Nanobody design against a methyltransferase-domain-containing protein from Agaricomycetes

Target sequence: MDDFLSDTAALFGDVPHDDGTIRYGPLVLTVAPKEGKANTLLADHLFSPSLLLAELIERGLISLERKTVVELGAGCALPSLLSATLINSPSLLVITDYPDQGIIRNLTENVARNRAHYQEACSVNTAGYEWGQDASPLLEGASDHSDGFDVVIMSDLLHFDSSHDVLLQSLISLLRRTSSARAYIAAGKYTPPHVCDHFVQEARRAGIVMDEGEVEGVWRGSLEVSGGGLDREQLGVRKSMCRWWIGRWENPAAK

Starting nanobody, numbered sequentially along the chain: QVQLQESGGGLVQAGGSLRLSCAASGSTSGILAMGWYRQAPGKQRELVAAIFRSGMTLYANSVKGRFTISRDNAANTVYLQMNSLKPEDTAVYYCNVLKIKPQTGYENYWGQGTQVTVSS

The predicted pose of the binder on its target:
């Protein structure tokens, strides 16, 4: 955004008409503004990992059916909220981001705006959560035993390389110690390969197997996606600019 | 806390070339991307080119093949080589730095702008 021009409204998304609004199937989402509409191209690339994960969920390549799910650093929460709209929805979504008033307000508004589209069996909660902090408040919502979530979603977080240790700490605390629990992690190719590889290597040292997924260069989702200059060709380009991994405990019984 | 110093603008005939530069100083750790935006009178500011920490580049369609963005990482300096300039490239060009704030998101820092005028 252009603070030079004193356009604070544009920086934080008070600009009229379509800036920062993405439509994915029945969902209408606003992206938390960091820049005004002038930075849409760059912001769109930073959003691409969520589009990849949403497509994988839409197609059933990532199955969240009846699972408890936590999303870290959710932004507009596209993958989580899309999953809540599907027939094979999770049973619980705990959608988190940094406990900043503006960030949490946008997240809460996205959740509320789309509530009519969620499956009744899917409970959807939001929470502020700073990585590395005590995960107990989130875990109390996940199970009677507070032993973790079946799924942890991490979309576009690896570029925060100074926070890898606390991010990994949170992943370890939140990922249920079962053979079926999964972490789904996506990053944009704008994050240097060595930064992504570092996180992957540290996760492996902590006992989390990290298998890199394949990415097709063509959009395969059937739901309509629009806004932010998106069309089917651009969706394919966005998808191809991502990497993703499936994490699982190597030995769930070990601690 | 990032200060941006731009240079290289000016007046040039159509078909000519200019090279813009922008040096970032101050608190430069966490820079994700550096780039250039432009704003012509009566038009919205638009992204011209950006270069990411990874080396990935983006260009507006209107400048592809004519403009080249590059970066000197040691000096935190970004350059825009503008060739085959057209009158429609006339605008104020703004250097932009996109900086990561740990977990809280991003900040944008802007230069003062430098005028590029392409005469026909």
């Amino acid at each position: 955004m252009d603070d030079f021009l004193s356009d604070t409204a544009a920086l934080f998304g008070d600009v009229p008409h379509d800036d920062g609004t993405i439509r994915y199937g029945p969902l209408v989402l606003t992206v938390a503004p960091k820049e005004g509409k002038a930075n849409t191209l760059l912001a769109d690339h930073l959003f691409s990992p969520s589009l990849l994960l949403a497509e994988l969920i839409e197609r059933g390549l990532i199955s969240l059916e009846r699972k408890t799910v936590v999303e870290l650093g959710a932004g507009c929460a596209l993958p989580s909220l899309l999953s809540a709209t599907l027939i094979n929805s999770p049973s619980l979504l705990v959608i988190t981001d940094y406990p900043d008033q503006g960030i949490i307000r946008n997240l809460t508004e996205n959740v509320a705006r789309n509530r009519a589209h969620y499956q009744e069996a899917c409970s959807v909660n939001t929470a502020g959560y700073e990585w590395g902090q005590d995960a107990s408040p989130l875990l109390e919502g996940a199970s009677d035993h507070s032993d973790g979530f079946d799924v942890v979603i991490m979309s576009d977080l690896l570029h925060f390389d100074s926070s890898h240790d606390v991010l990994l700490q949170s992943l370890i605390s939140l990922l249920r110690r079962t053979s079926s629990a999964r972490a789904y992690i996506a990053a944009g190719k704008y994050t240097p390969p060595h930064v992504c590889d570092h996180f992957v290597q540290e996760a492996r040292r902590a006992g989390i197997v990290m298998d890199e997924g394949e990415v097709e260069g063509v959009w395969r989702g059937s739901l309509e996606v629009s806004g932010g200059g998106l069309d089917r060709e651009q969706l394919g380009v966005r998808k191809s600019m991502c990497r993703w991994w499936i994490g699982r405990w190597e030995n769930p019984a070990a601690k | 806390q990032v200060q941006l110093q731009e240079s290289g603008g000016g007046l040039v005939q159509a078909g000519g070339s200019l090279r813009l530069s922008c040096a970032a100083s101050g608190s430069t750790s966490g820079i994700l991307a550096m780039g250039w935006y432009r704003q012509a009178p009566g038009k919205q500011r638009e992204l011209v080119a950006a270069i990411f920490r990874s080396g990935m580049t983006l260009y507006a369609n209107s400048v592809k093949g004519r403009f080249t963005i590059s970066r000197d990482n040691a000096a935190n300096t970004v350059y825009l080589q503008m060739n085959s300039l057209k009158p429609e490239d006339t605008a104020v060009y703004y250097c932009n730095v996109l900086k990561i704030k740990p977990q809280t998101g991003y900040e944008n820092y802007w230069g003062q702008g430098t005028q590029v005028t392409v005469s026909s």

All structures and changes in binding described here came from computation, and none was measured.

The first step combined p.Gln103Leu and p.Tyr106Glu in the binder's CDR3, and their predicted effect was to weaken binding. Gln103 had rested against target Tyr98, Glu130 and Trp131 and hydrogen-bonded to the backbone of Tyr129 and Trp131. Tyr106 had lain against target Lys34, Leu46 and His159, with a hydrogen bond to the histidine. Leucine has no side-chain hydrogen-bonding group, and glutamate replaces a broad ring with a negative charge. The variant could not be placed reliably on the target, so the starting design remained the incumbent.

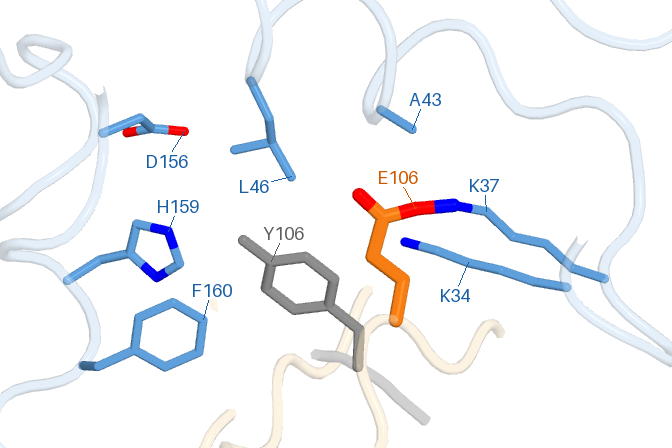
The p.Tyr106Glu edit near target Lys34, Leu46 and His159, with the old side chain gray, the new one orange and target residues blue. Each close-up shows one of several predicted models, with close polar atoms joined by dashes; the text counts only contacts that most of the models share.

The next step, p.Arg53Glu with p.Leu58Ser in CDR2, seemed in the model to hurt binding badly. Arg53 had formed a salt bridge with target Asp161, hydrogen-bonded to the backbone of His159 and touched Pro192, while Leu58 had leaned on His45 in a target helix. Facing an aspartate with another acid and giving up a nonpolar contact could each have been costly. No dependable binding position emerged, and both edits were dropped.

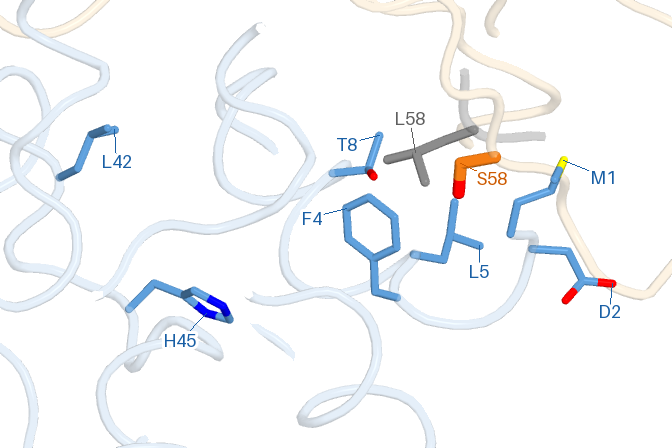
The p.Leu58Ser edit near target Leu42 and His45.

For binding the target, p.Leu58Ala with p.Asn108Tyr was predicted to leave the binder far inferior to the incumbent. Alanine removed most of the side chain that had met target His45, and tyrosine added bulk in CDR3 where Asn108 had only grazed target Glu35 and Asn39. The binder's placement was again uncertain, and the loss could not be assigned to either edit.

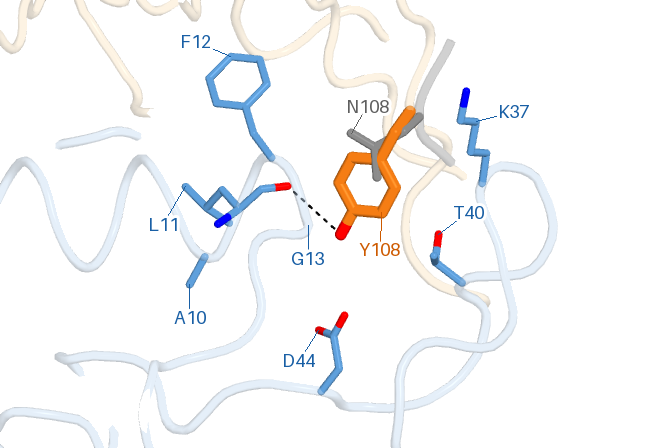
The p.Asn108Tyr edit near target Lys37, Thr40 and Asp44.

What p.Tyr106Asp did on its own was weaken predicted binding. The binder shifted, and the aspartate only brushed target Leu46, losing the tyrosine's contacts with Lys34 and His159, hydrogen bond included. It was probably too short to reach the histidine, and its charge may have been unwelcome near target Asp156. Tyr106 stayed.

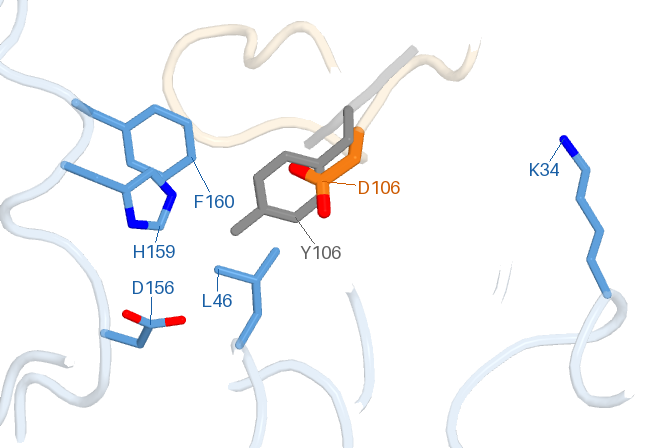
The p.Tyr106Asp edit near target Leu46, Asp156 and His159.

The pairing of p.Leu32Phe in CDR1 with p.Ala50Met in CDR2 appeared to help computed binding. Leu32 had touched target Leu46, whereas Phe32 settled against His159 and Tyr190, loop residues whose rings suit an aromatic partner. Met50 reached target Leu42, where alanine had made no lasting contact. As the binder moved, its Met56 met target Lys189 and its Thr104 met target Ile103, while Gln103 lost Glu130 and the hydrogen bond to Tyr129. Larger nonpolar side chains plausibly filled the interface better, although their separate contributions were unknown. This design became the incumbent.

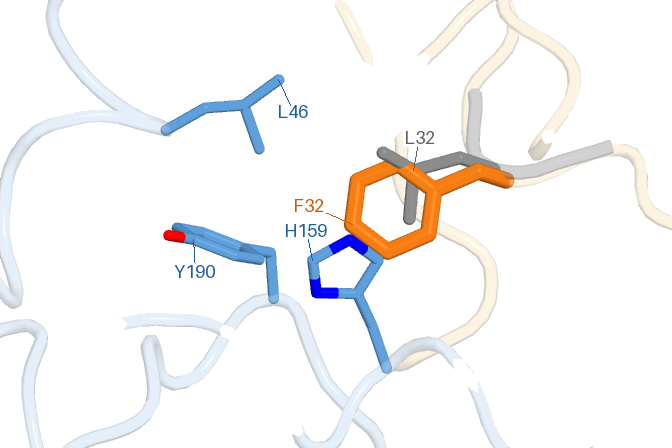
The p.Leu32Phe edit among target Leu46, His159 and Tyr190.

In terms of predicted binding, p.Asn108Ala made the binder superior to that incumbent. Asn108 had been only marginally in touch with target Glu35, and the alanine made no persistent contact at all. The binder's position changed, but the contacts did not explain the gain. The edit was carried forward.

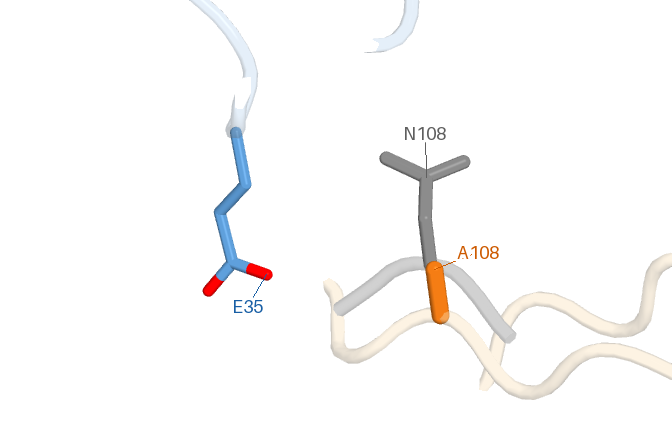
The p.Asn108Ala edit near target Glu35.

The modelled effect of p.Leu58Val with p.Ile100Tyr was to weaken binding sharply. Val58 still touched target His45, but CDR3 position 100 changed partners, from target Phe160 with isoleucine to His159 with tyrosine. In the shifted complex, binder Tyr106 lost both its packing and its hydrogen bond with His159, and Phe32 came away from Tyr190. The new ring may have displaced Tyr106, though the shorter side chain at 58 could also have contributed. Neither edit was kept.

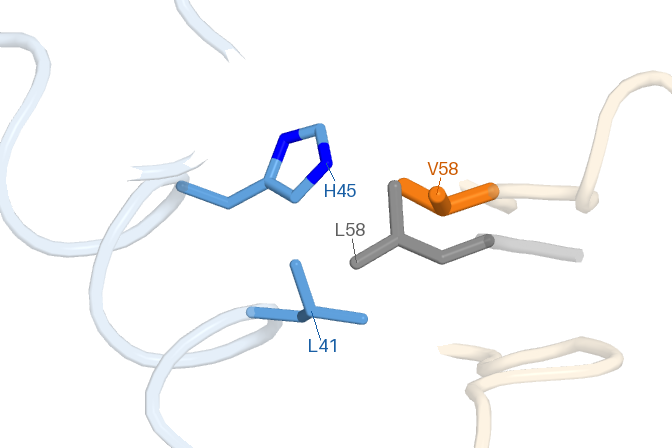
The p.Leu58Val edit near target Leu41 and His45.

The following step, p.Met56Gln with p.Tyr106Ile, looked very harmful to predicted binding. Met56 in CDR2 had lain against target Tyr190 and Met241, a good setting for a flexible nonpolar chain, and the more polar glutamine only skimmed those residues and Lys189. Ile106 could not hydrogen-bond to target His159 and retained only a faint touch on Leu46. The binder moved and its Trp110 met target Ala38, which evidently did not compensate. The incumbent stood.

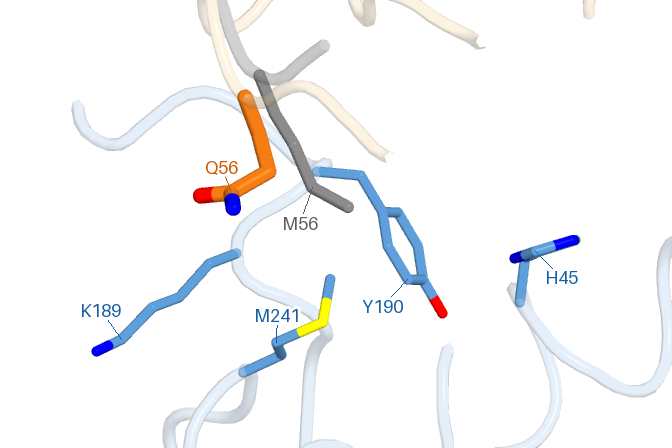
The p.Met56Gln edit near target Lys189, Tyr190 and Met241.

As a partner for the target, the binder carrying p.Thr104Ile in CDR3 was predicted to surpass the incumbent. Thr104 had touched target Tyr98 and Ile103. Isoleucine kept only Tyr98, but the binder adjusted and its Gln103 regained target Glu130. Exchanging a hydroxyl for more hydrocarbon probably gave the tyrosine ring a better surface to lie against. This variant took over as the incumbent.

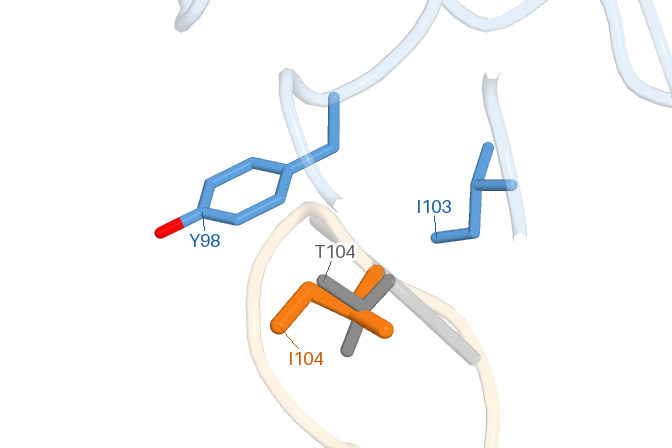
The p.Thr104Ile edit beside target Tyr98 and Ile103.

What p.Ile104Asn then did to computed binding was weaken it. Asparagine still lay against target Tyr98, so the difference was not one of partners. With isoleucine ahead of both threonine and asparagine, the likely explanation was a preference for nonpolar surface beside that ring. Ile104 was retained.

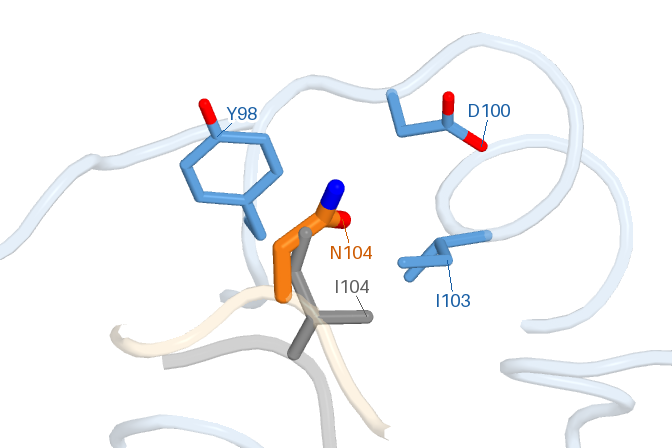
The p.Ile104Asn edit near target Tyr98, Asp100 and Ile103.

Tried again on the incumbent that now carried Ile104, p.Met56Gln with p.Tyr106Ile seemed once more to do severe damage to predicted binding. Ile106 sat properly against target Leu46 this time, but His159 was still lost, and Gln56 again made only glancing contact around Tyr190 and Met241. The binder shifted, and contact with Leu46 was apparently not enough to rescue the pair, which was discarded.

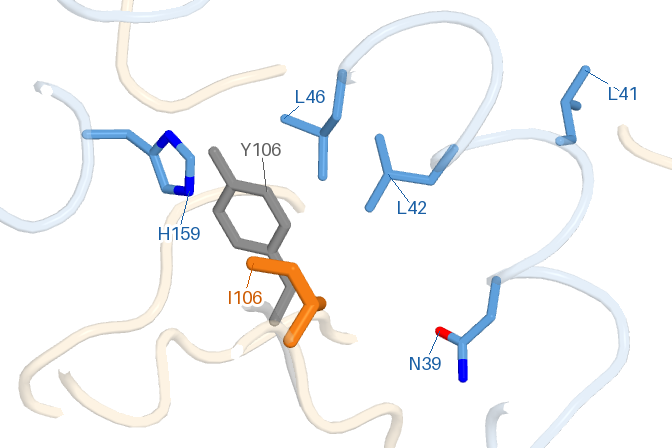
The p.Tyr106Ile edit near target Leu42, Leu46 and His159.

With p.Lys101Pro in CDR3, the binder was expected to be much inferior to the incumbent at binding the target. Lysine and proline alike only grazed target Phe160, so direct contacts did not account for the drop. Proline restricts the backbone and removes its amide hydrogen, which may have distorted the loop and caused the accompanying shift of the binder. Lys101 stayed.

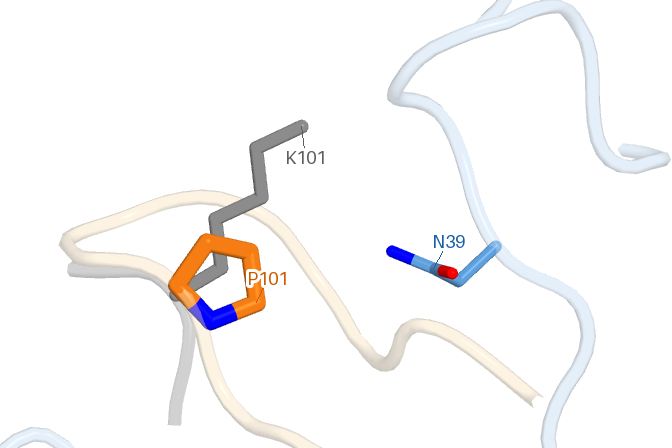
The p.Lys101Pro edit with target Asn39.

The predicted effect of p.Leu98Gln in CDR3 was to leave binding about as it was. Glutamine rested on target Leu42 as leucine had, and a change in position brought binder framework residue Tyr37 against target Leu41. This site seemed to tolerate a polar tip on a side chain that could still reach Leu42. With no clear gain, the incumbent was kept.

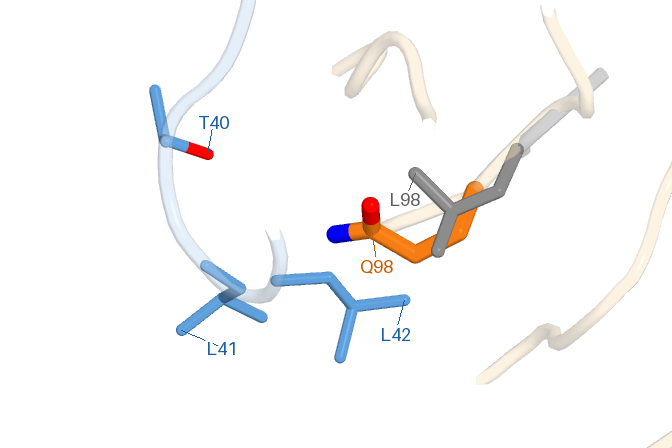
The p.Leu98Gln edit near target Leu41 and Leu42.

The edit p.Tyr106Lys seemed to matter little for modelled binding. Lysine preserved the contacts with target Leu46 and His159, including the hydrogen bond, and added a salt bridge to Asp156. Its long hydrocarbon stem and terminal amine could apparently stand in for the ring and hydroxyl, suggesting that reach and hydrogen bonding counted for more than aromaticity. The salt bridge brought no net advantage, and Tyr106 remained.

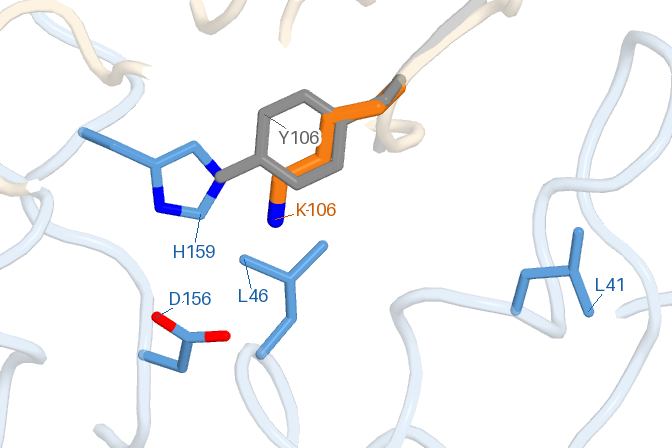
The p.Tyr106Lys edit among target Leu46, Asp156 and His159.

In predicted binding, p.Gln103Asn put the binder far below the incumbent. Asparagine, shorter by a methylene, still touched target Tyr98 and Trp131 but lost Glu130 and the hydrogen bond to the Trp131 backbone, bonding to Ser163 instead. The binder moved, bringing its Tyr37 to target Leu41 and its Met56 to Lys189. Glutamine's length was probably needed to deliver the amide to that backbone, and the edit was rejected.

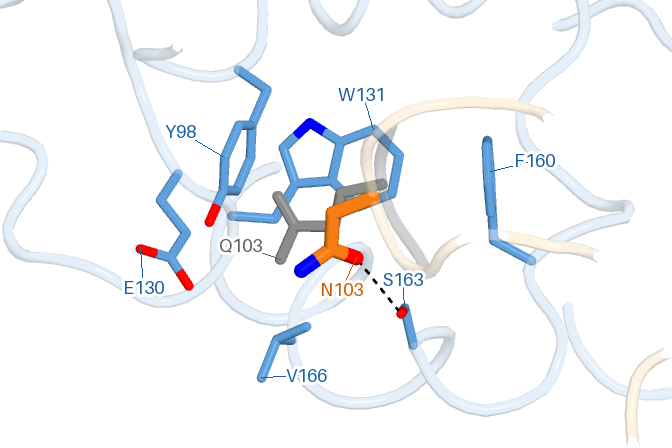
The p.Gln103Asn edit near target Tyr98, Glu130, Trp131 and Ser163.

Together, p.Leu98Ile and p.Glu107Ala in CDR3 were computed to weaken binding. Isoleucine, which branches closer to the backbone, failed to hold the contact with target Leu42 that both leucine and glutamine had made. Position 107 had no stable target contact before or after. The binder also shifted, taking its Leu58 off target His45. Those losses offered a plausible explanation, but an indirect effect of removing the glutamate could not be excluded. Both edits were set aside.

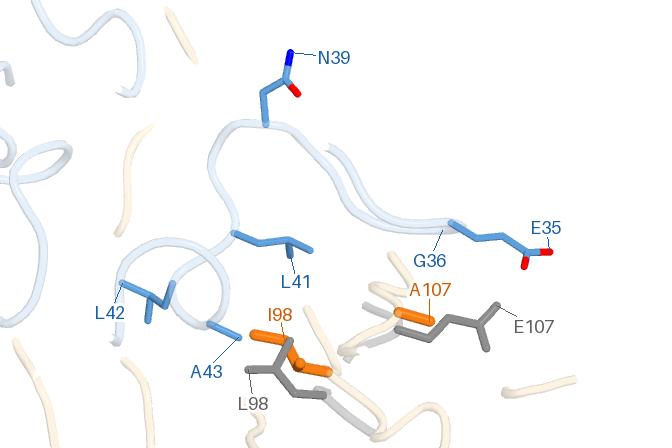
The p.Leu98Ile and p.Glu107Ala edits near target Asn39, Leu41 and Leu42.

The edit p.Pro102Ile in CDR3 appeared to hurt predicted binding greatly. Both residues made only slight contact with target Phe160, Ser162 and Ser163, leaving the result unexplained by contacts. The binder changed position, perhaps because proline had held the loop in the shape that presented Gln103 and Ile104. Pro102 was kept.

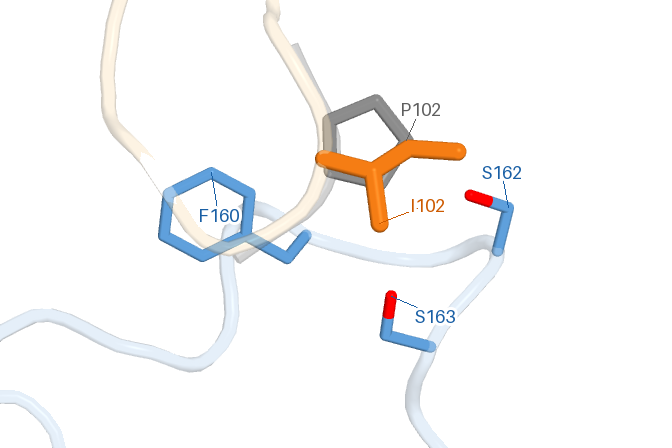
The p.Pro102Ile edit near target Phe160, Ser162 and Ser163.

The best design overall carried p.Leu32Phe, p.Ala50Met, p.Thr104Ile and p.Asn108Ala. It was predicted to bind far better than the starting nanobody, and its interface was modelled with confidence.

Final sequence: QVQLQESGGGLVQAGGSLRLSCAASGSTSGIFAMGWYRQAPGKQRELVAMIFRSGMTLYANSVKGRFTISRDNAANTVYLQMNSLKPEDTAVYYCNVLKIKPQIGYEAYWGQGTQVTVSS

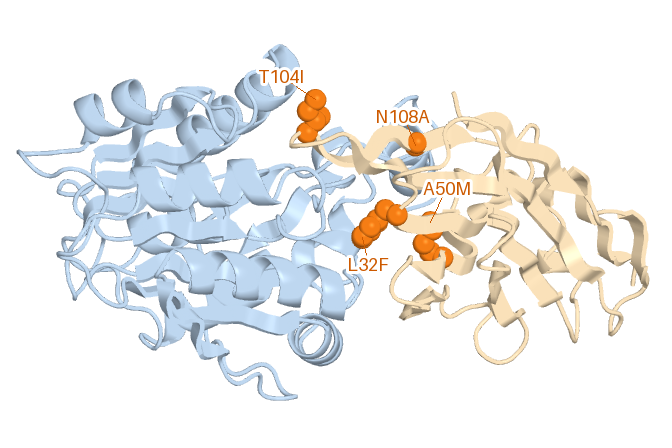
The whole final complex, with the target pale blue, the binder pale orange and side chains that differ from the start as orange spheres.

The predictions favored a binder that met the target's exposed rings with nonpolar surface and well-placed hydrogen bonds. Around target Leu46, His159, Phe160 and Tyr190, that meant an aromatic Phe32, an aliphatic Ile100, and a long hydrogen-bond donor at 106, either tyrosine or lysine. Phe32 arrived together with Met50, which was not among the final contacts, so neither could be credited alone. At target Tyr98 and Trp131, the preference was for a full-length glutamine at 103 and a nonpolar isoleucine at 104. Binder position 98 accepted leucine or glutamine against target Leu42, and alanine was preferred to asparagine at 108.

In CDR2, the favored design had Phe52 and Met56 on target Tyr190, Ser54 bonded to the backbone of Lys189 and Tyr190, Arg53 paired with Asp161, and Leu58 on His45. Support for these was less direct, since Phe52 and Ser54 were never varied and the others changed only in pairs. The clearest things to avoid were aspartate at 106, asparagine at 103 or 104, adding proline at 101 and replacing it at 102. On the evidence of paired edits, the predictions also argued against reversing the charge at 53, a polar residue at 56, a smaller side chain at 58, tyrosine at 100 and isoleucine at 98 or 106.